A binder to this putative nucleic acid-binding protein from Rhizobium must cover a largely nonpolar surface spread over several helices, while also satisfying the backbone hydrogen-bonding groups of exposed strands and a few charged side chains. The starting design presents four helices and a short strand to this site. All structures here are computed, and each verdict reflects a prediction about the interface, not a measurement of affinity.

Target sequence: MAAPDLILAECDNIFWKKVRRRELSLPEARFAALMIEGSDLQLREMLPIWLAAIELAVRIDHPAYDCLYLALAQREGLQFVTADESLVRKLGQSTDRAVRKLAVPLSSFA

Starting binder sequence: MSKILKKFAEAAAEAREEAIKAGKDGKSYRKVVVSASVLEAFIDAPFKEGSDEPIDDFLLFLFGGGISEERRKAYKEEYRKLVEAAKAAQ

In silico complex, binder last:
Amino acid sequence: MAAPDLILAECDNIFWKKVRRRELSLPEARFAALMIEGSDLQLREMLPIWLAAIELAVRIDHPAYDCLYLALAQREGLQFVTADESLVRKLGQSTDRAVRKLAVPLSSFA
Amino acid sequence: MSKILKKFAEAAAEAREEAIKAGKDGKSYRKVVVSASVLEAFIDAPFKEGSDEPIDDFLLFLFGGGISEERRKAYKEEYRKLVEAAKAAQ
């Protein structure tokens, strides 16, 4: 499994929100973060993909944060798994054939 | 959601087993890019269910079944301690 190293910043923001909402304690959030850090999740540097991400974001009219994941998936010949159903639908409707089947919804594993 | 997460984690474990049978490193399993929203779903599951069972699904996803039974039990015990400590602080 792979992700751009941006995922660490996104997880930190998720943990901050959950602690603020009292959905997690700080020790629980730290525990989850340490499990992710110790895992086989392969972190990729953004530098090799960040220009492709900008071009993709403009081409499909979509925020660049998701486009870093999509650019990584394209570069490595992988699919992108997400819980964002609206993104999957938007890509499936794109005139750009290269992105139409790039994302797979997490719900498809039911 | 928990059924979806279990199925996704099981697919990671199957991919690891296939890689090992092919003489590859078990860490070369399930080649996908994952979003932070997928990780968030796994993080949420134990708190929404109020149990430590979804931790097994998260560990299965994170390690593809390559984690020792001793280490798995240690993670689950630490989870229980943290949840009890948080309840006592309320």

Each mutant is compared with the parent sequence, the best design up to that point. Substitutions always refer to the binder.

The first mutant is I4K/V38A. Binder I4 rests on target L106, S107 and A110, and V38 on target V81, T82 and L106. It underperforms the starting design in silico. K4 retains only target S107, and A38 only target L106. A charged side chain and a shortened one probably both cover this mostly nonpolar patch less well.

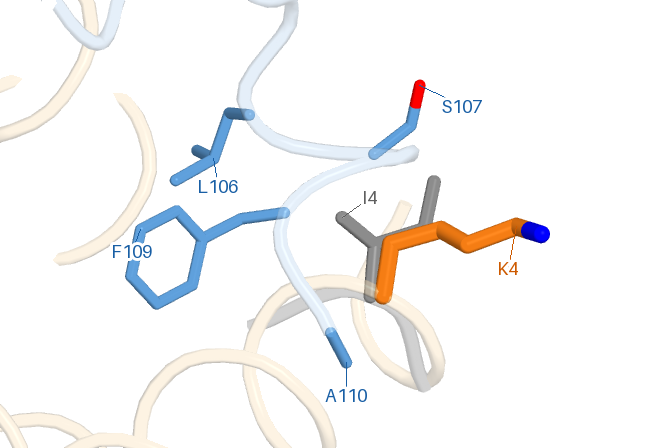
I4K beside target L106, S107, F109 and A110, with the old side chain gray, the new one orange and target residues blue. Only one of the repeated predictions is pictured each time, with dashes for its possible hydrogen bonds; a bond that most other predictions lack is treated as absent in the text.

In K31D/S37N, the original K31 grazes target L78, while S37 hydrogen-bonds to target T82 and the backbone of A83. The mutant outperforms its parent in silico and replaces it. N37 preserves both bonds, and D31 lies lightly against target M1, L78 and Q79. Such small contact changes do not explain the gain.

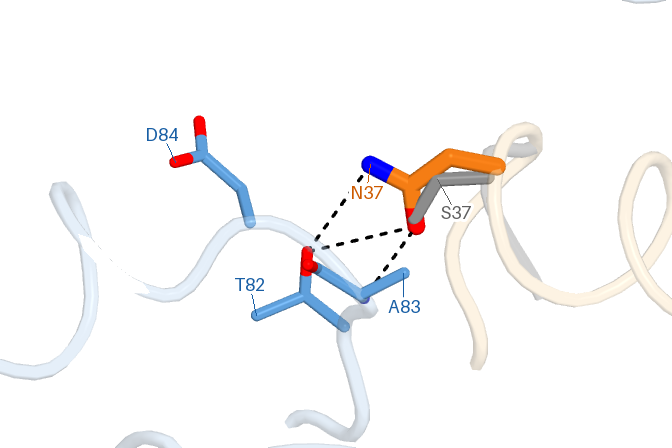
S37N with target T82, A83 and D84.

D31G/L39I/I43L/L59V alters two well-packed residues of the second helix: L39, on target I7, C11 and I36, and I43, on target F15 and A32. D31 and L59 make only glancing contacts. In silico, this combination underperforms. I39 keeps the same partners, but L43 exchanges target A32 for K18, and G31 only brushes target L78. Altered branching may spoil the fit between the helices, although no single substitution can be blamed.

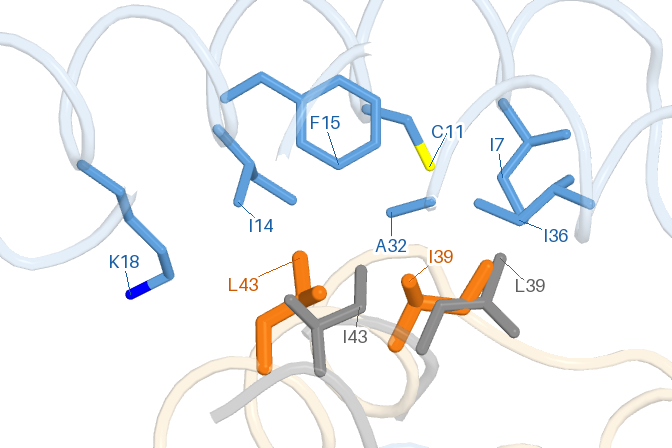
L39I and I43L near target I7, C11, F15, K18, A32 and I36.

V33A/L39V shortens L39 and the strand residue V33, whose side chain meets target Y69, L72, A73, L78 and F80. Computed performance is essentially unchanged, and the parent stays. A33 contacts only target A73 and F80, and V39 loses target I7. The backbone bonds from position 33 to target Q79 and V81 survive, suggesting that strand pairing matters more here than side-chain bulk.

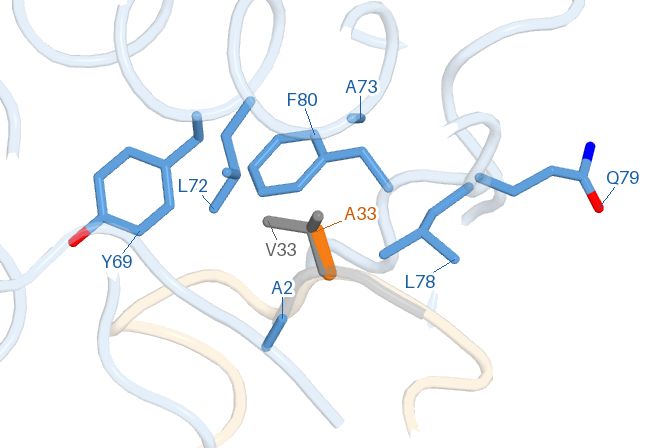
V33A among target Y69, L72, A73, L78, Q79 and F80.

I4M/K7W/E78L/L82S changes both ends of the binder. I4 and K7 lie on the target's C-terminal segment, K7 against F109; binder E78 touches target F31, and L82 covers target P27, E28 and F31. The mutant underperforms by a wide margin in silico. M4, W7 and L78 keep their predecessors' partners, with W7 adding target A110, but S82 retains only target E28. Lost nonpolar cover at position 82 is one plausible cause.

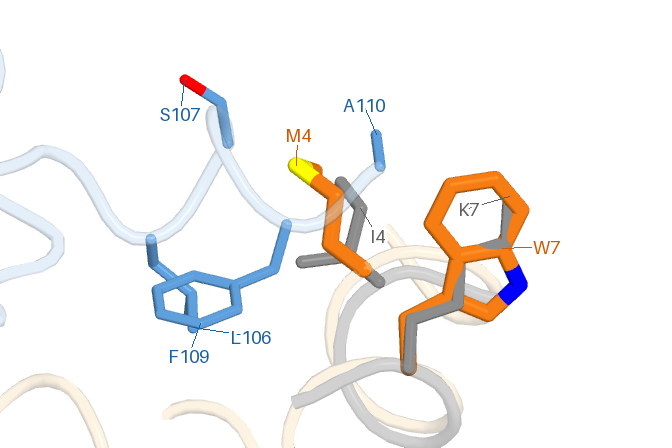
I4M and K7W against target L106, S107, F109 and A110.

Y29F/D31E/S35L/E40T centers on the strand's flanks. Binder Y29 forms a backbone bond with target M1, near D31; S35 sits on target F80 and T82 and bonds to the V81 backbone; E40 touches target I14 and forms a salt bridge with K18. This mutant severely underperforms in silico. No reliable binding pose emerges, so new contacts cannot be assigned. Leucine may be too large for position 35, but that remains conjecture.

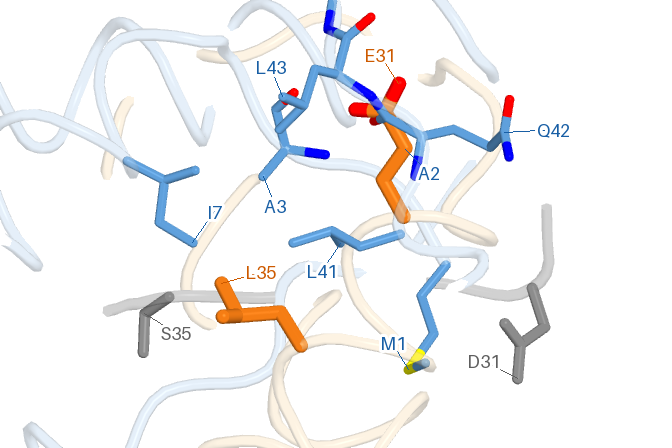
S35L and D31E, overlaid on the parent's pose, near target M1, A2, A3, I7 and R44.

K7V/Y79V replaces binder residues that lean on target F109 and F31, respectively. The result strongly underperforms in silico. V79 still touches target F31 and adds M35, whereas V7 has no persistent partner. Binder I4, F8 and A11 also lose contacts, which suggests that the first helix sits less closely without the long lysine side chain.

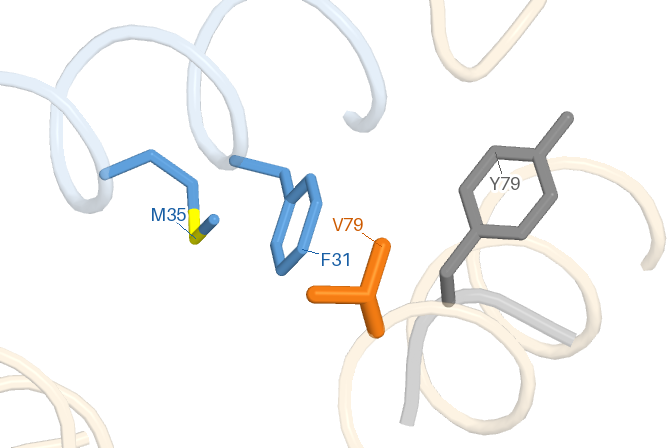
Y79V with target F31 and M35, the parent overlaid on the mutant's pose.

In A11Y/A12R/G26P/P46I, the original A11 contacts target F109, A12 skims target M1, and G26 and P46 have no regular partners. The mutant outperforms in silico and becomes the parent sequence. Y11 now lies on target F109, R12 settles against target M1, and I46 lightly meets target M35; P26 stays clear of the interface. Larger side chains may extend the buried surface, while moving proline from a helix to a loop could favor the fold.

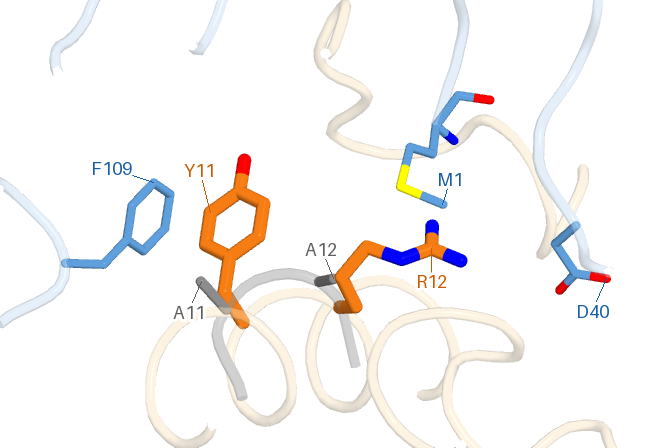
A11Y and A12R with target M1, D40 and F109.

I4F/I55Y/L82E acts on I4, here touching target L106 and A110; I55, on target M35; and L82, on target P27, E28 and F31. It underperforms heavily in silico. F4 adds target S107, Y55 adds target F31, and E82 forms a salt bridge with target R30 but leaves E28 and F31. As with serine, a polar residue at position 82 gives up packing on target F31, and the new charge pair apparently does not compensate.

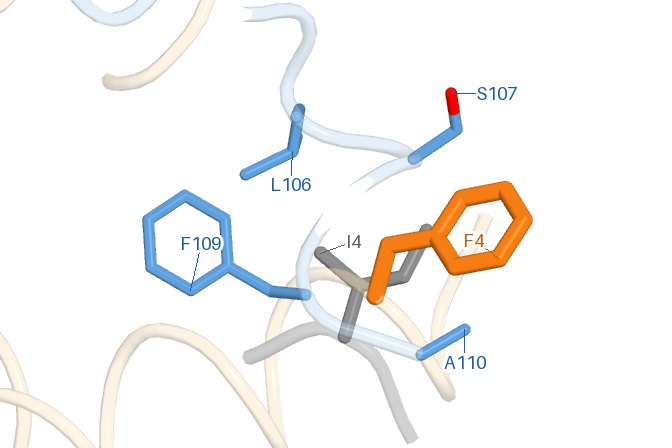
I4F beside target L106, S107, F109 and A110.

D44Y/A86S replaces D44, a salt-bridge partner of target K18, and A86, which just reaches target E28. The mutant is level with the parent in silico and is not carried forward. Y44 lies against target E23 instead, and S86 remains marginal. The salt bridge seems dispensable, or else the tyrosine contact offsets its loss.

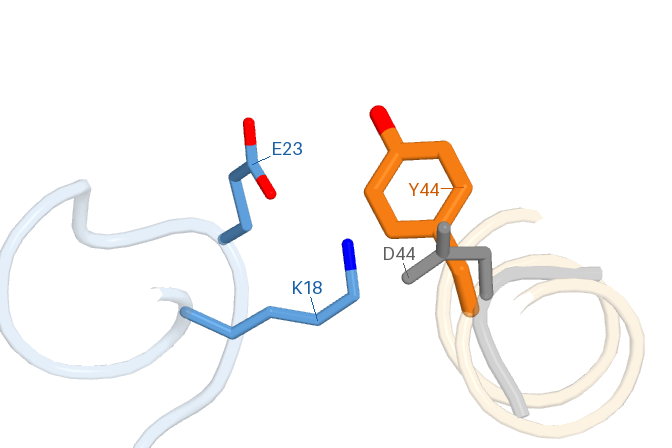
D44Y with target K18 and E23.

In V38L/I46W/F63I, V38 starts against target V81, T82 and L106, I46 at the fringe of target M35, and F63 over target G38 and S39. In silico, the mutant greatly underperforms. W46 spreads over target F31, A32 and M35, but I63 disengages and L38 keeps only target L106. Binder S35 loses its backbone bond to target V81, and N37 its bond to T82. Together with V38A, this suggests that valine is the size that fits beside the strand.

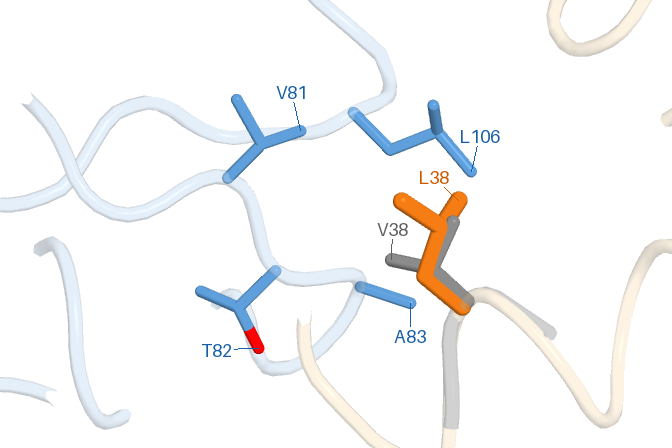
V38L near target V81, T82, A83 and L106.

I55F/F63P/E78F/A86P changes the last two helices, where the original residues meet target M35, G38 and S39, F31, and (faintly) E28, in that order. It too underperforms sharply in silico. F55 shifts to target F31, F78 adds target L34, and P86 loses contact. P63 moves to target D40 and takes over a backbone bond from binder L62. The prolines may distort their helices, and the aromatics may crowd target F31.

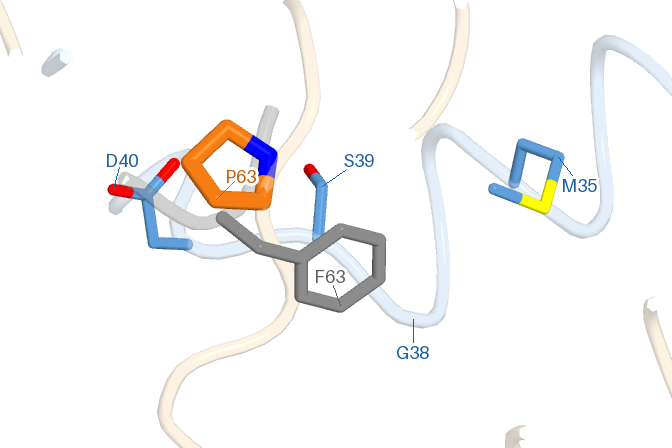
F63P with target M35, G38, S39 and D40.

I4F/F61Y revisits I4, on target L106 and A110, along with F61, on target M1. The mutant underperforms the parent in silico. F4 again adds target S107, and Y61 stays on target M1, so the contacts offer no clear reason. The deficit is smaller than for I4F/I55Y/L82E, hinting that I55Y or L82E contributes to that larger loss.

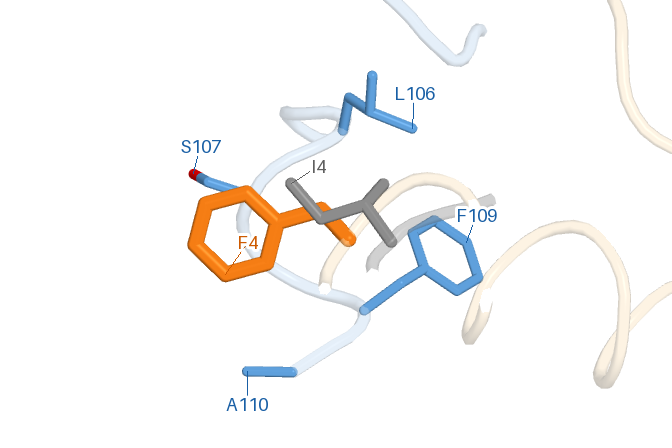
I4F against target L106, S107, F109 and A110.

For R12Q/D31Y/A36P/F58I, the parent's R12 and D31 both touch target M1, with D31 also bonding to its backbone and meeting target L78. Binder A36 contacts target E10, and F58 target M35. This set underperforms in silico. P36 gains target I7 and Y69 and I58 keeps target M35, but Q12 recedes and Y31 loses both the hydrogen bond and target L78. A looser hold on the target's N-terminus may be responsible.

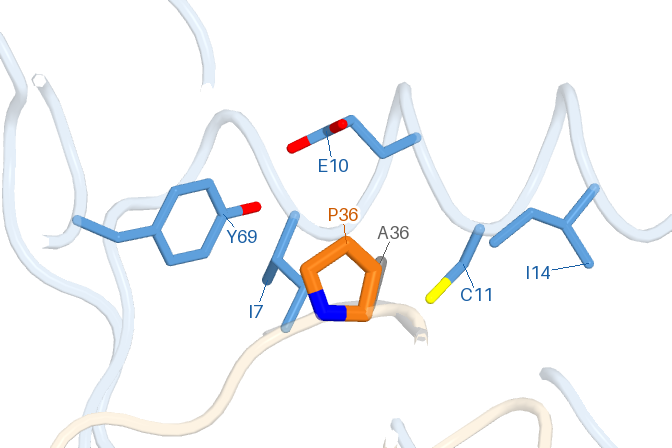
A36P among target I7, E10, C11, I14 and Y69.

V33Y/E40F/F63N/Y79L replaces V33 in its pocket around target A73 and F80, E40 on target I14 and K18, F63 on target G38 and S39, and Y79 on target F31. The mutant roughly matches the parent in silico, so the parent is kept. Y33 reaches further, to target A2, A3, P4 and R44, and hydrogen-bonds to E76 while preserving the strand pairing. F40 trades its salt bridge for added packing on target C11 and F15, N63 keeps target S39, and L79 keeps target F31. These positions appear tolerant, though gains could be masking losses.

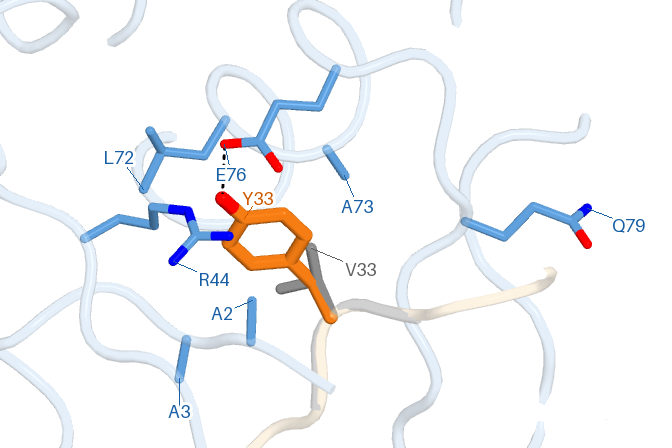
V33Y with target A2, A3, R44, L72, A73, E76 and Q79.

M1P/F42L changes two binder residues that both rest on target L106. It underperforms by a large margin in silico. Neither P1 nor L42 maintains contact with the target, so leaving target L106 less enclosed is the likely cost.

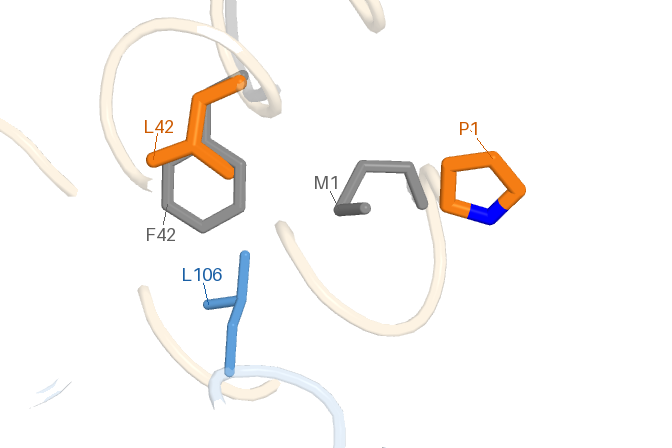
M1P and F42L near target L106.

In R30P/I43V/F61M, binder R30 has no stable partner, I43 sits on target F15 and A32, and F61 on target M1. The mutant outperforms its parent in silico and is adopted. P30 nestles against target M1, A2 and L78, V43 adds target L24, and M61 remains on target M1. Proline may stiffen the approach to the strand while supplying nonpolar contact, and valine preserves the β-branching that I43L removes, but their contributions are not separated.

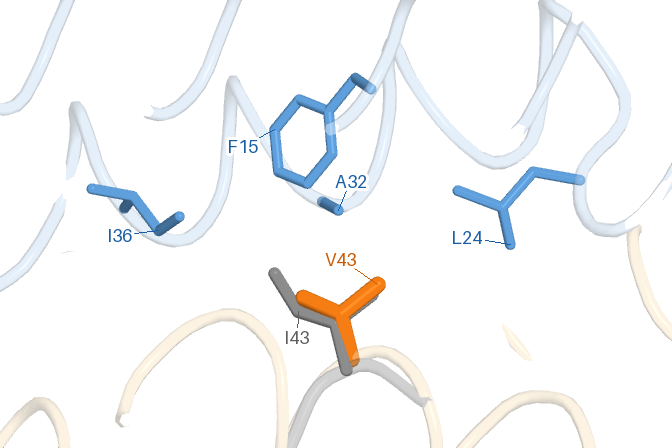
I43V with target F15, L24, A32 and I36.

This last mutant is the best overall and far outperforms the starting design in silico, with a confidently predicted interface. It carries A11Y/A12R/G26P/R30P/K31D/S37N/I43V/P46I/F61M.

Final binder sequence: MSKILKKFAEYRAEAREEAIKAGKDPKSYPDVVVSANVLEAFVDAIFKEGSDEPIDDFLLMLFGGGISEERRKAYKEEYRKLVEAAKAAQ

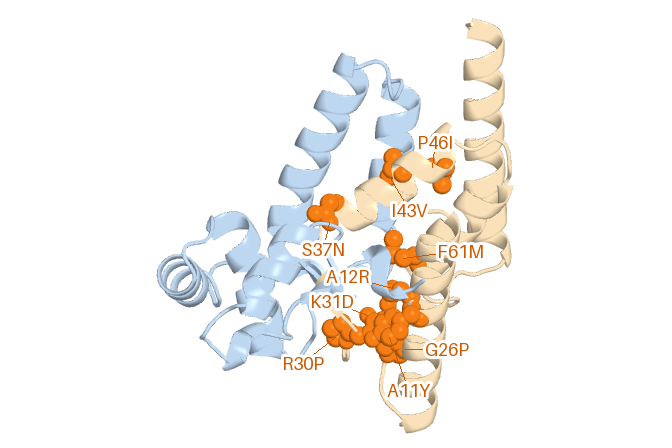
The final complex, with the target pale blue, the binder pale orange and side chains that differ from the start as orange spheres.

The predictions favor a binder whose residues 32–35 pair through the backbone with target A2, Q79 and V81, flanked by proline at 30, aspartate at 31, a small residue at 35 and a hydrogen-bonding side chain at 37. Around target L106 and F109, they favor keeping binder M1, I4, K7, F8, V38 and F42, with tyrosine at 11. Compact aliphatic residues suit binder positions 39 and 43, which face target I7, F15 and A32, while binder I55 and L82 provide nonpolar cover for target M35 and F31. Binder positions 33, 40 and 44 appear more permissive, and neither salt bridge to target K18 looks individually essential.

Because every mutant combines substitutions, the cautions are provisional. The predictions disfavor replacing binder I4 or K7, resizing V38, placing a polar residue at 82 or an aromatic at 55, and introducing proline into the last two helices. Extra contacts alone do not reliably improve the modelled interface, particularly when they come at the expense of strand pairing or existing nonpolar packing.